Student: How does the starting design sit on its target, a HutD/Ves family protein from Gammaproteobacteria?

Target: MIELIRADQYTKMLWKNGAGFTLEIARSQGEADFDWRISMADVTTSGPFSLFPNKQRIISVLDGQGIVLHVDELPAKTLNQGDIFAFHGESQVQSELVNGAIRDLNLISVHDKFHRTLILSGFCFLKIAKI

Starting nanobody: QVQLQESGGGLEQAGDSLRLSCAASGLSPGYDIAGWFRQAPGKEREFVAYIDFSDGRAYYTNSVKGRFTISRDNAKNTVYLQMNSLKPEDTAVYYCAREQSSRGGRFRIFILYWGQGTQVTVSS

Modelled complex:
Amino acid sequence: MIELIRADQYTKMLWKNGAGFTLEIARSQGEADFDWRISMADVTTSGPFSLFPNKQRIISVLDGQGIVLHVDELPAKTLNQGDIFAFHGESQVQSELVNGAIRDLNLISVHDKFHRTLILSGFCFLKIAKI
Amino acid sequence: QVQLQESGGGLEQAGDSLRLSCAASGLSPGYDIAGWFRQAPGKEREFVAYIDFSDGRAYYTNSVKGRFTISRDNAKNTVYLQMNSLKPEDTAVYYCAREQSSRGGRFRIFILYWGQGTQVTVSS
């Protein structure tokens, strides 16, 4: 099923530390903890990512000059606009803004329940399918 | 689909040696990074070692330098951790990780994969 969700339907969530906000596009129905969530985030300050135990995560830089990610103790990687990174939500991630704030797209879903696809081609195409 | 399977864990005595294997399926040989991590009960997962496929260099956490060696066999698409002079402090679940990078059209795609873990127990 394909569903259109317009920008005026997004839910804005301010971060507790004041360093940015999240625009939640959609999440799985039900309990407080989601099975999947699609969101955008404005990252205005370098710093750590939140942990999402037992989840897979895909991020992509939608806008901005890039972000450097230090994921666990593996070598750092720079994501430029359009680059995609898939990782486990329990990884420890420290981020450093390259030059100014960025906006990223996030797909977070429980392990082993979903196939996840993210395609960027002028518009964002996101597919979540149960296994 | 990509799968990483660790093997070779078990019960050992202090001073013994053990070799862990991490076989990959669904991945092509020649990836950017492969590594080993471990998690002891009640502790956070910690880095043990990685090998950078681009230059073949290996990197280790301080507590295992000189005792552990990471290596690869590209023909078998397998990464190893040779653990010598085992200590009780090495007791943990050991996880392998592989980071693959590729291009999706004009953009780069990075994916970090994890195995399910293998238990290593070292008694004194």

Tutor: Numbering runs sequentially along each chain, not by an antibody scheme. The binder's CDR3 runs alongside a target strand, with the backbone of Arg108, Phe110 and Leu112 hydrogen-bonded to that of target Ile84 and Ala86. The binder's Ile33, Phe37, Phe47 and Tyr50 cover the target loop from Asp72 to Pro75. Binder Arg45, Glu99 and Arg108 form salt bridges with target Asp72, Lys77 and Asp83, respectively. All structures and outcomes here are computed predictions, not measurements.

Student: Does the binder swap Tyr50Val/Phe110Val compromise binding relative to the start?

Tutor: Yes, predicted binding falls sharply. Tyr50 lies against target Leu74 and Pro75, and Phe110 against target Lys77, Leu79 and Phe85. The variant has no reliable placement. Valine probably cannot cover what a ring does, though either swap could be responsible.

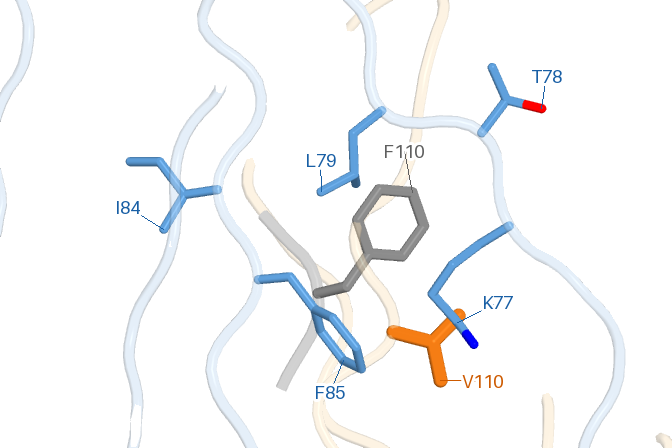
Phe110Val overlaid on the starting pose near target Lys77, Leu79 and Phe85, with the old side chain gray, the new one orange and target residues blue. Here and below, any dashes link polar atoms that lie close in one sampled model; the text counts only contacts that most of the models share.

Student: Does Phe107Leu/Phe110Ile leave binding unchanged?

Tutor: No, it is predicted to drop steeply. Phe107 rests on target Gln81 and Gly82, and with both its ring and Phe110's replaced, the pose becomes uncertain. The replacements are still hydrophobic, so shape may matter as well as greasiness.

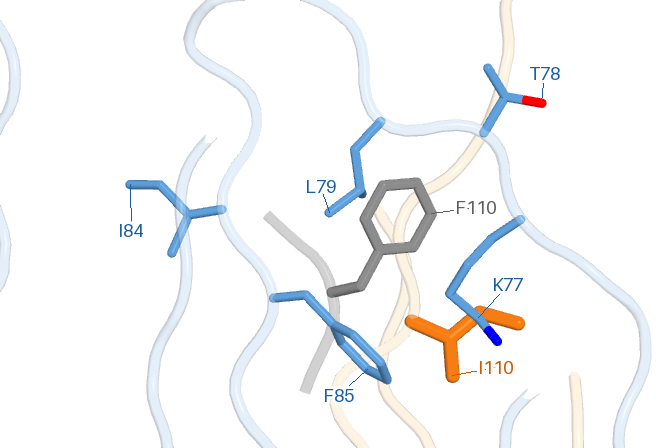
Phe110Ile overlaid on the starting pose near target Lys77, Leu79 and Phe85.

Student: Say we put Ile33Leu/Tyr50Phe into the binder. Gain, loss, or no real change?

Tutor: A large predicted loss. Ile33 in CDR1 and Tyr50 in CDR2 both touch target Pro75. Shifting a branch point and removing a hydroxyl seem mild, and the contacts don't explain why the variant fails to settle.

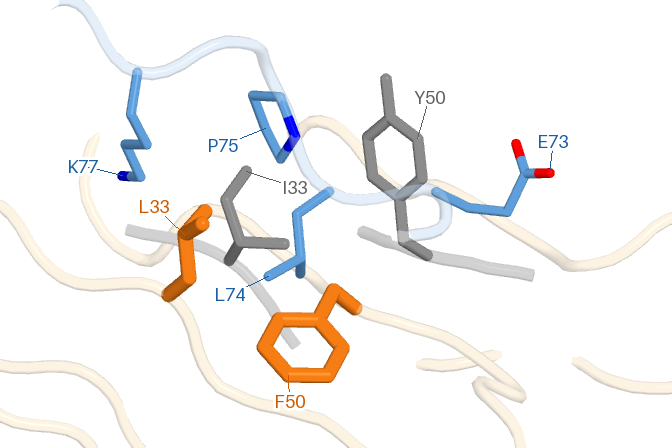
Ile33Leu/Tyr50Phe with target Glu73, Leu74 and Pro75.

Student: Which binds more tightly, Ile111Ala/Leu112Phe or the incumbent, our best design so far?

Tutor: The incumbent, by a wide predicted margin. Ile111 touches target Ala86, while Leu112 nestles against target Leu74 and Phe87. No dependable pose emerges. Alanine may leave a gap, or phenylalanine may crowd the strand pairing.

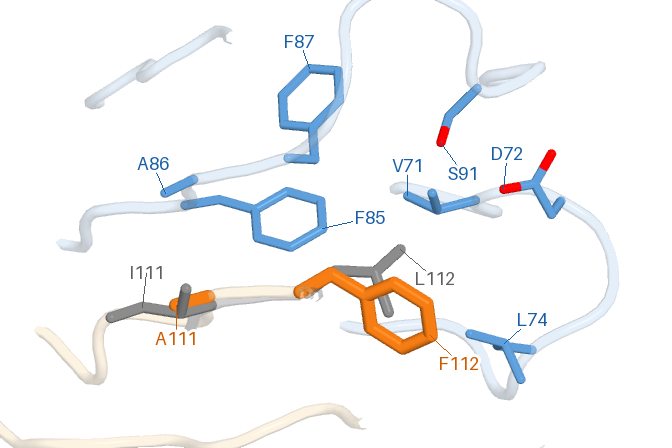
Ile111Ala/Leu112Phe overlaid on the starting pose near target Leu74, Ala86 and Phe87.

Student: Does Phe107Tyr/Leu112Phe compromise binding?

Tutor: Yes, severely, in the prediction, and its placement is unclear. Position 107 only gains a hydroxyl near target Gln81. The recurrence of Leu112Phe casts suspicion on a ring beside target Phe87, without isolating it.

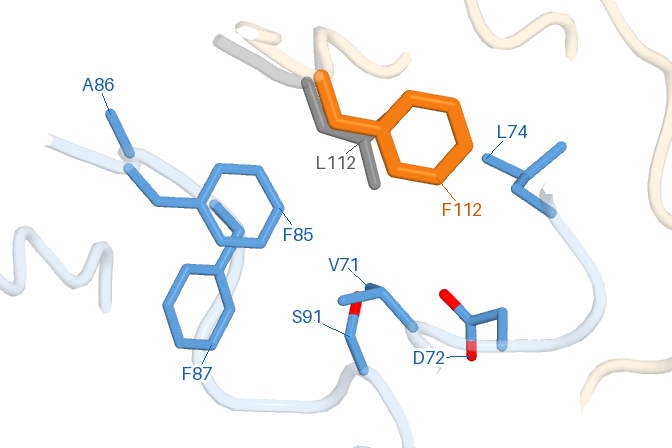
Leu112Phe overlaid on the starting pose near target Leu74, Phe85 and Phe87.

Student: Does Phe107Asn alone leave binding unchanged?

Tutor: No, computed binding goes far down, and the pose is no longer well defined. Target Gly82 has no side chain, so a broad ring can lie close to the backbone there. Small, polar asparagine probably cannot supply that cover.

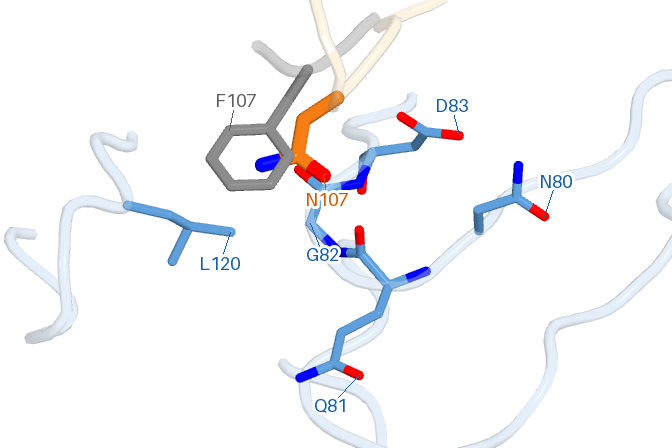
Phe107Asn overlaid on the starting pose near target Gln81, Gly82 and Leu120.

Student: Suppose we introduce Glu99Ile/Leu112Phe. Gain, loss, or no real change?

Tutor: A heavy predicted loss, with no trustworthy pose. Isoleucine cannot make Glu99's salt bridge to target Lys77. But Leu112Phe accompanies other large losses, so this trial says little about position 99.

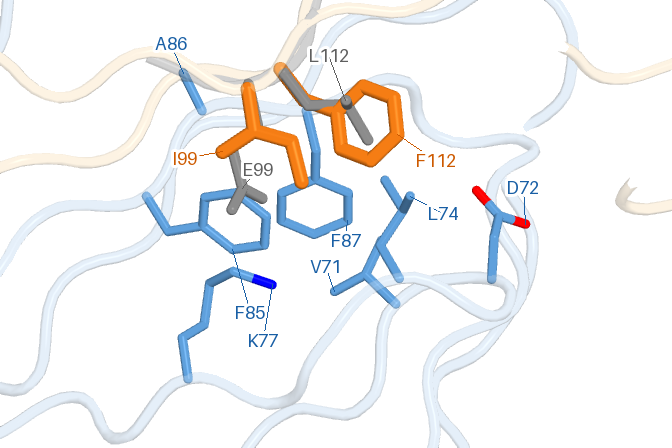
Glu99Ile/Leu112Phe overlaid on the starting pose near target Leu74, Lys77 and Phe87.

Student: Compare Phe110Trp with the incumbent: which binds more tightly?

Tutor: Phe110Trp, by a large predicted margin, and it becomes the incumbent. Tryptophan keeps the backbone hydrogen bonds and the contacts with target Lys77, Leu79 and Phe85, and also reaches target Asp83. Its broader ring plausibly covers this patch better. The gain comes even though binder Glu99 loses its packing against Lys77, and binder Arg108 loses its packing against Asp83 and its hydrogen bond to target Thr78's backbone.

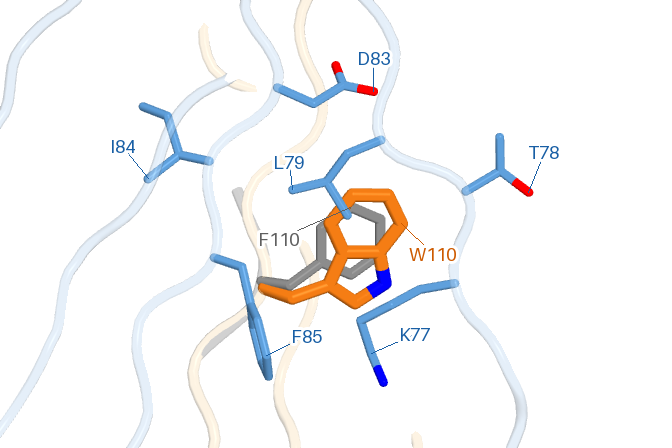
Phe110Trp with target Lys77, Leu79, Asp83 and Phe85.

Student: Does Leu112Arg compromise binding relative to this incumbent?

Tutor: Yes, greatly, by prediction. Leucine suits the nonpolar surface of target Leu74 and Phe87. Arginine would push a long, charged side chain into it, which may be why no convincing pose appears.

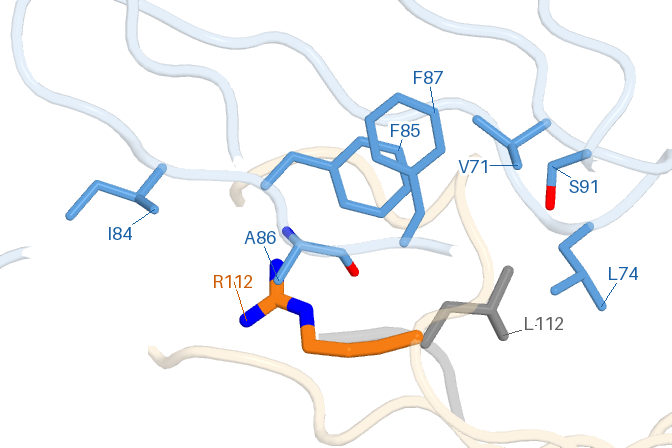
Leu112Arg overlaid on the incumbent's pose near target Leu74, Phe85 and Phe87.

Student: Does Arg108Trp/Ile109Pro leave binding unchanged?

Tutor: No, expected binding plunges and the placement is unresolved. Arg108's backbone bonds to target Asp83 and Ile84, and Ile109 leans on Ile84. Proline could distort this paired strand, while tryptophan removes a positive charge near Asp83. Either might be enough.

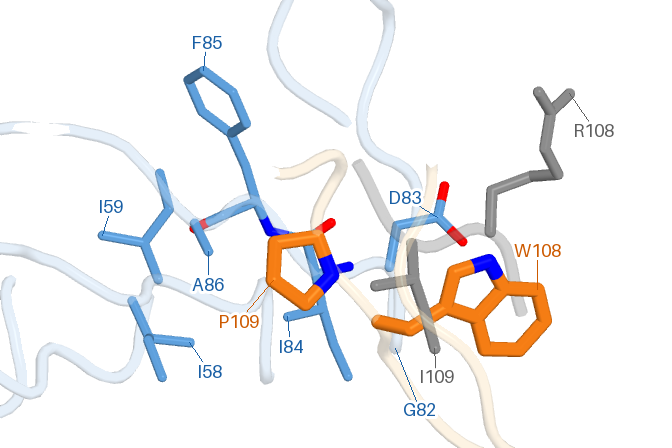
Arg108Trp/Ile109Pro overlaid on the incumbent's pose near target Asp83, Ile84 and Phe85.

Student: Say we make Phe107Ala/Trp110Gln. Gain, loss, or no real change?

Tutor: A large computed loss. In the incumbent, Phe107 touches target Leu120 as well as Gln81 and Gly82, and Trp110 covers the patch around target Leu79. Removing both rings probably strips away too much nonpolar surface, and the variant finds no clear seat.

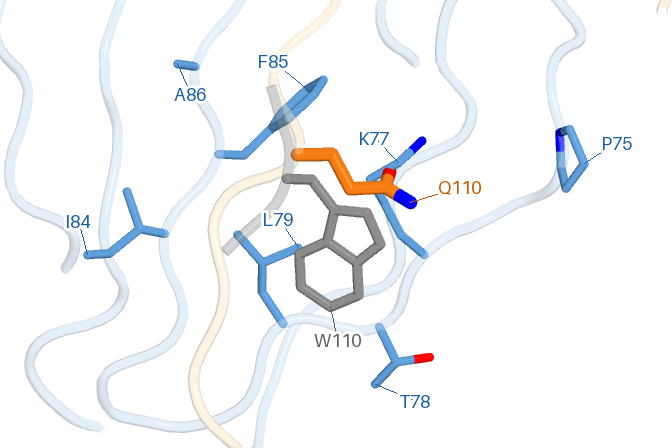
Trp110Gln overlaid on the incumbent's pose near target Lys77, Leu79 and Phe85.

Student: Which binds more tightly, Leu112Asn or the incumbent?

Tutor: The incumbent is predicted to, by far, and the variant's pose is uncertain. Asparagine is close to leucine in size but polar. That suggests target Leu74 and Phe87 need a hydrophobic partner, and that avoiding bulk is not enough.

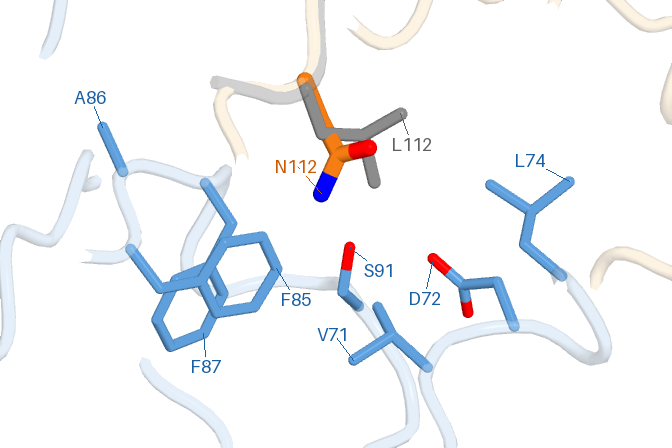
Leu112Asn overlaid on the incumbent's pose near target Leu74, Phe85 and Phe87.

Student: Does Phe53Leu/Arg108Lys compromise binding?

Tutor: No, it is a predicted improvement, and both swaps carry forward. Lys108 keeps arginine's backbone bonds while restoring the packing and salt bridge with target Asp83 and the hydrogen bond to target Thr78's backbone. Its slimmer tip may fit better beside binder Trp110. Position 53 in CDR2 has no consistent target contact before or after, so the contacts point to lysine, though the trial cannot separate the swaps.

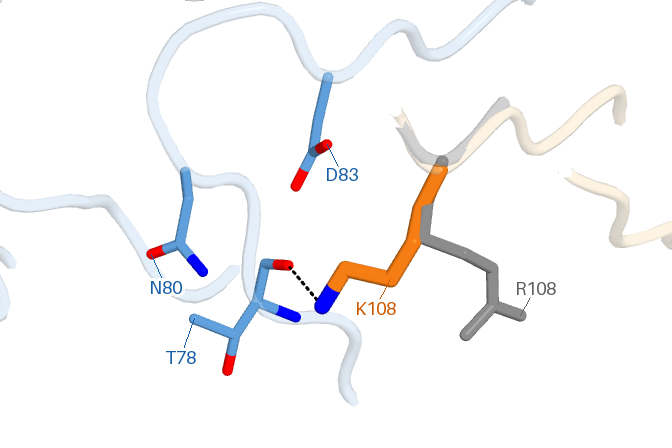
Arg108Lys with target Thr78, Asn80 and Asp83.

Student: Does Ile111Leu/Leu112Val leave binding unchanged?

Tutor: No, modelled binding falls a long way, with no firm placement. Ile111 meets target Ala86, and Leu112 now touches target Phe85 as well as Leu74 and Phe87. Shorter valine may not reach them, or the altered branching at 111 may fit poorly.

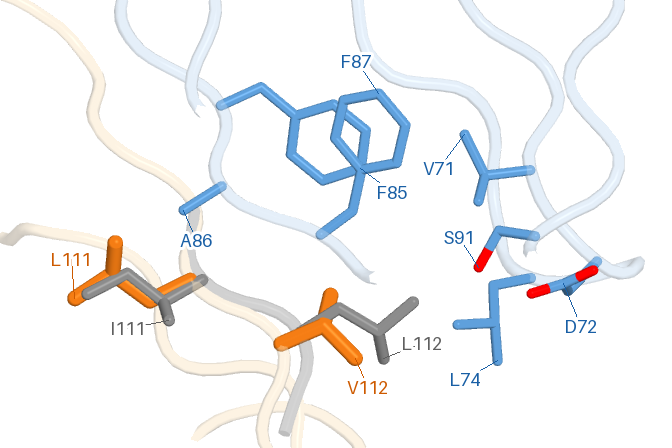
Ile111Leu/Leu112Val with target Leu74, Phe85, Ala86 and Phe87.

Student: Suppose we introduce Glu99Ile/Trp110Tyr. Gain, loss, or no real change?

Tutor: A predicted gain, making this the incumbent. Ile99 gives up the salt bridge to target Lys77 but lies against that residue and target Leu74, while binder Asp32 now pairs with the lysine's charge. Tyr110 loses tryptophan's contact with target Asp83 and keeps the rest, and binder Trp114 gains contact with target Asp72. Extra nonpolar packing with a replacement salt bridge could explain the gain, though neither swap is isolated. Glu99Ile is evidently acceptable here, which adds to the suspicion of its earlier partner, Leu112Phe.

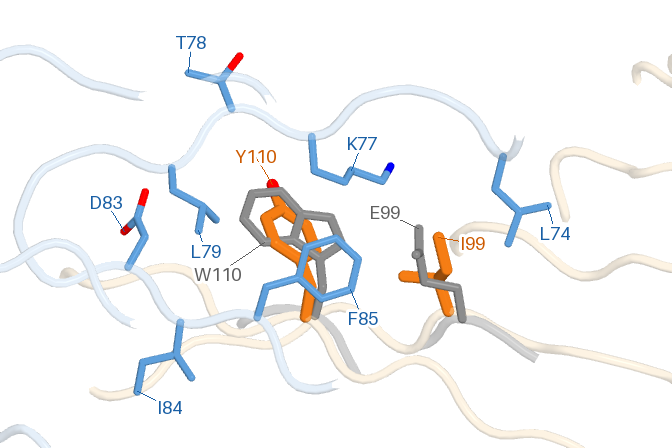
Glu99Ile/Trp110Tyr with target Leu74, Lys77, Leu79 and Phe85.

Student: On this background, which binds more tightly, Leu112Arg or the incumbent?

Tutor: The incumbent, by a wide computed margin. Leu112 still sits against target Leu74 and Phe87, and arginine again leaves the pose in doubt. The changes elsewhere apparently do not make this spot hospitable to a charge.

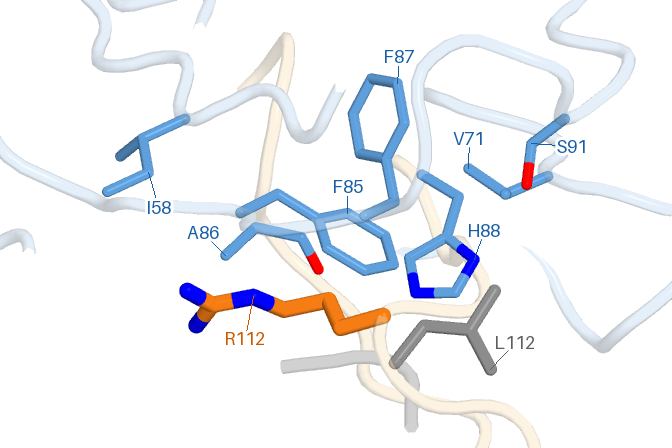
Leu112Arg overlaid on the incumbent's pose near target Val71, Phe85 and Phe87.

Student: Does Tyr50Met/Leu112Gln compromise binding?

Tutor: Yes, the predicted drop is large, and no credible pose remains. Both original residues touch target Leu74. Methionine replaces a rigid ring with a flexible chain, and glutamine brings a polar amide. The latter echoes Leu112Asn, though both swaps may contribute.

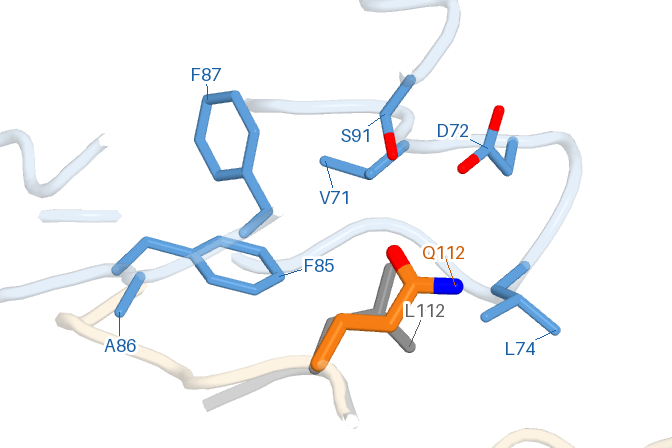
Leu112Gln overlaid on the incumbent's pose near target Leu74, Phe85 and Phe87.

Student: Does Ile33Pro/Tyr110Val leave binding unchanged?

Tutor: No, predicted binding declines steeply, without a settled pose. Proline may reshape CDR1 where it meets target Pro75, right beside binder Asp32 and its salt bridge. Valine again removes the ring over target Lys77, Leu79 and Phe85. The blame cannot be divided.

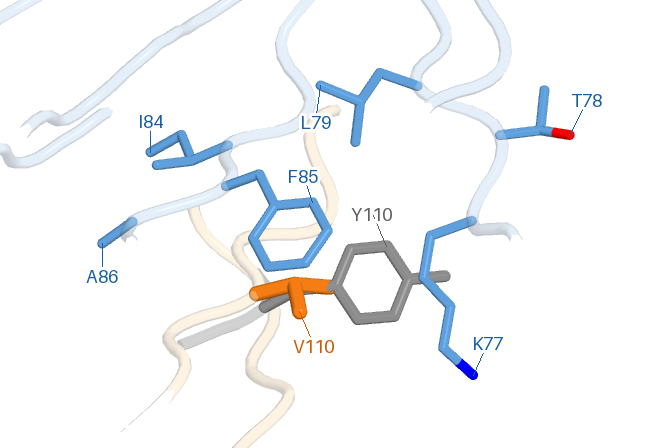
Tyr110Val overlaid on the incumbent's pose near target Lys77, Leu79 and Phe85.

Student: Which design comes out best overall?

Tutor: The one carrying Phe53Leu/Glu99Ile/Arg108Lys/Phe110Tyr. Its interface is confidently modelled, and it is predicted to bind far better than the start.

Final nanobody: QVQLQESGGGLEQAGDSLRLSCAASGLSPGYDIAGWFRQAPGKEREFVAYIDLSDGRAYYTNSVKGRFTISRDNAKNTVYLQMNSLKPEDTAVYYCARIQSSRGGRFKIYILYWGQGTQVTVSS

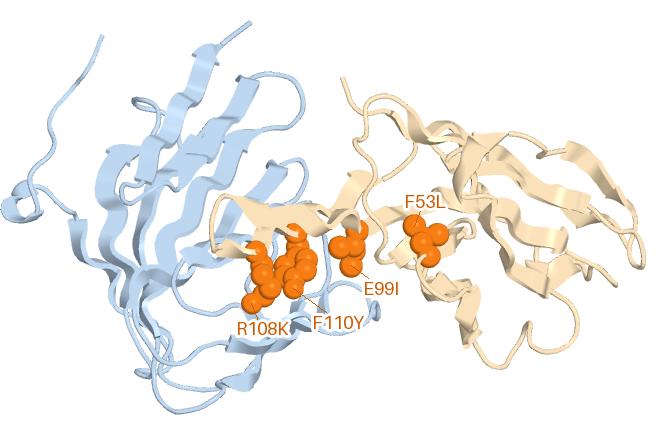
The whole final complex, with the target pale blue, the binder pale orange and the side chains that differ from the start as orange spheres.

Student: So what does this target want from a binder?

Tutor: The predictions favor a CDR3 strand paired with target Ile84 and Ala86 and carrying well-fitted side chains. Binder position 110 favors an aromatic ring over target Lys77, Leu79 and Phe85, with tryptophan beating phenylalanine and tyrosine serving alongside Ile99. Position 112 favors leucine against target Leu74 and Phe87, and 107 favors phenylalanine over target Gln81 and Gly82.

Around that core, the favored design sets binder Lys108 against target Asp83, Asp32 against Lys77 and Arg45 against Asp72. It also keeps binder Ile33, Tyr50, Ile109 and Ile111, which change only in paired swaps, so their individual importance is less certain.

The clearest things to avoid are arginine or asparagine at 112 and asparagine at 107. On evidence from paired swaps, the predictions also disfavor other replacements at 112, nonaromatic residues at 110, and proline at 33 or 109.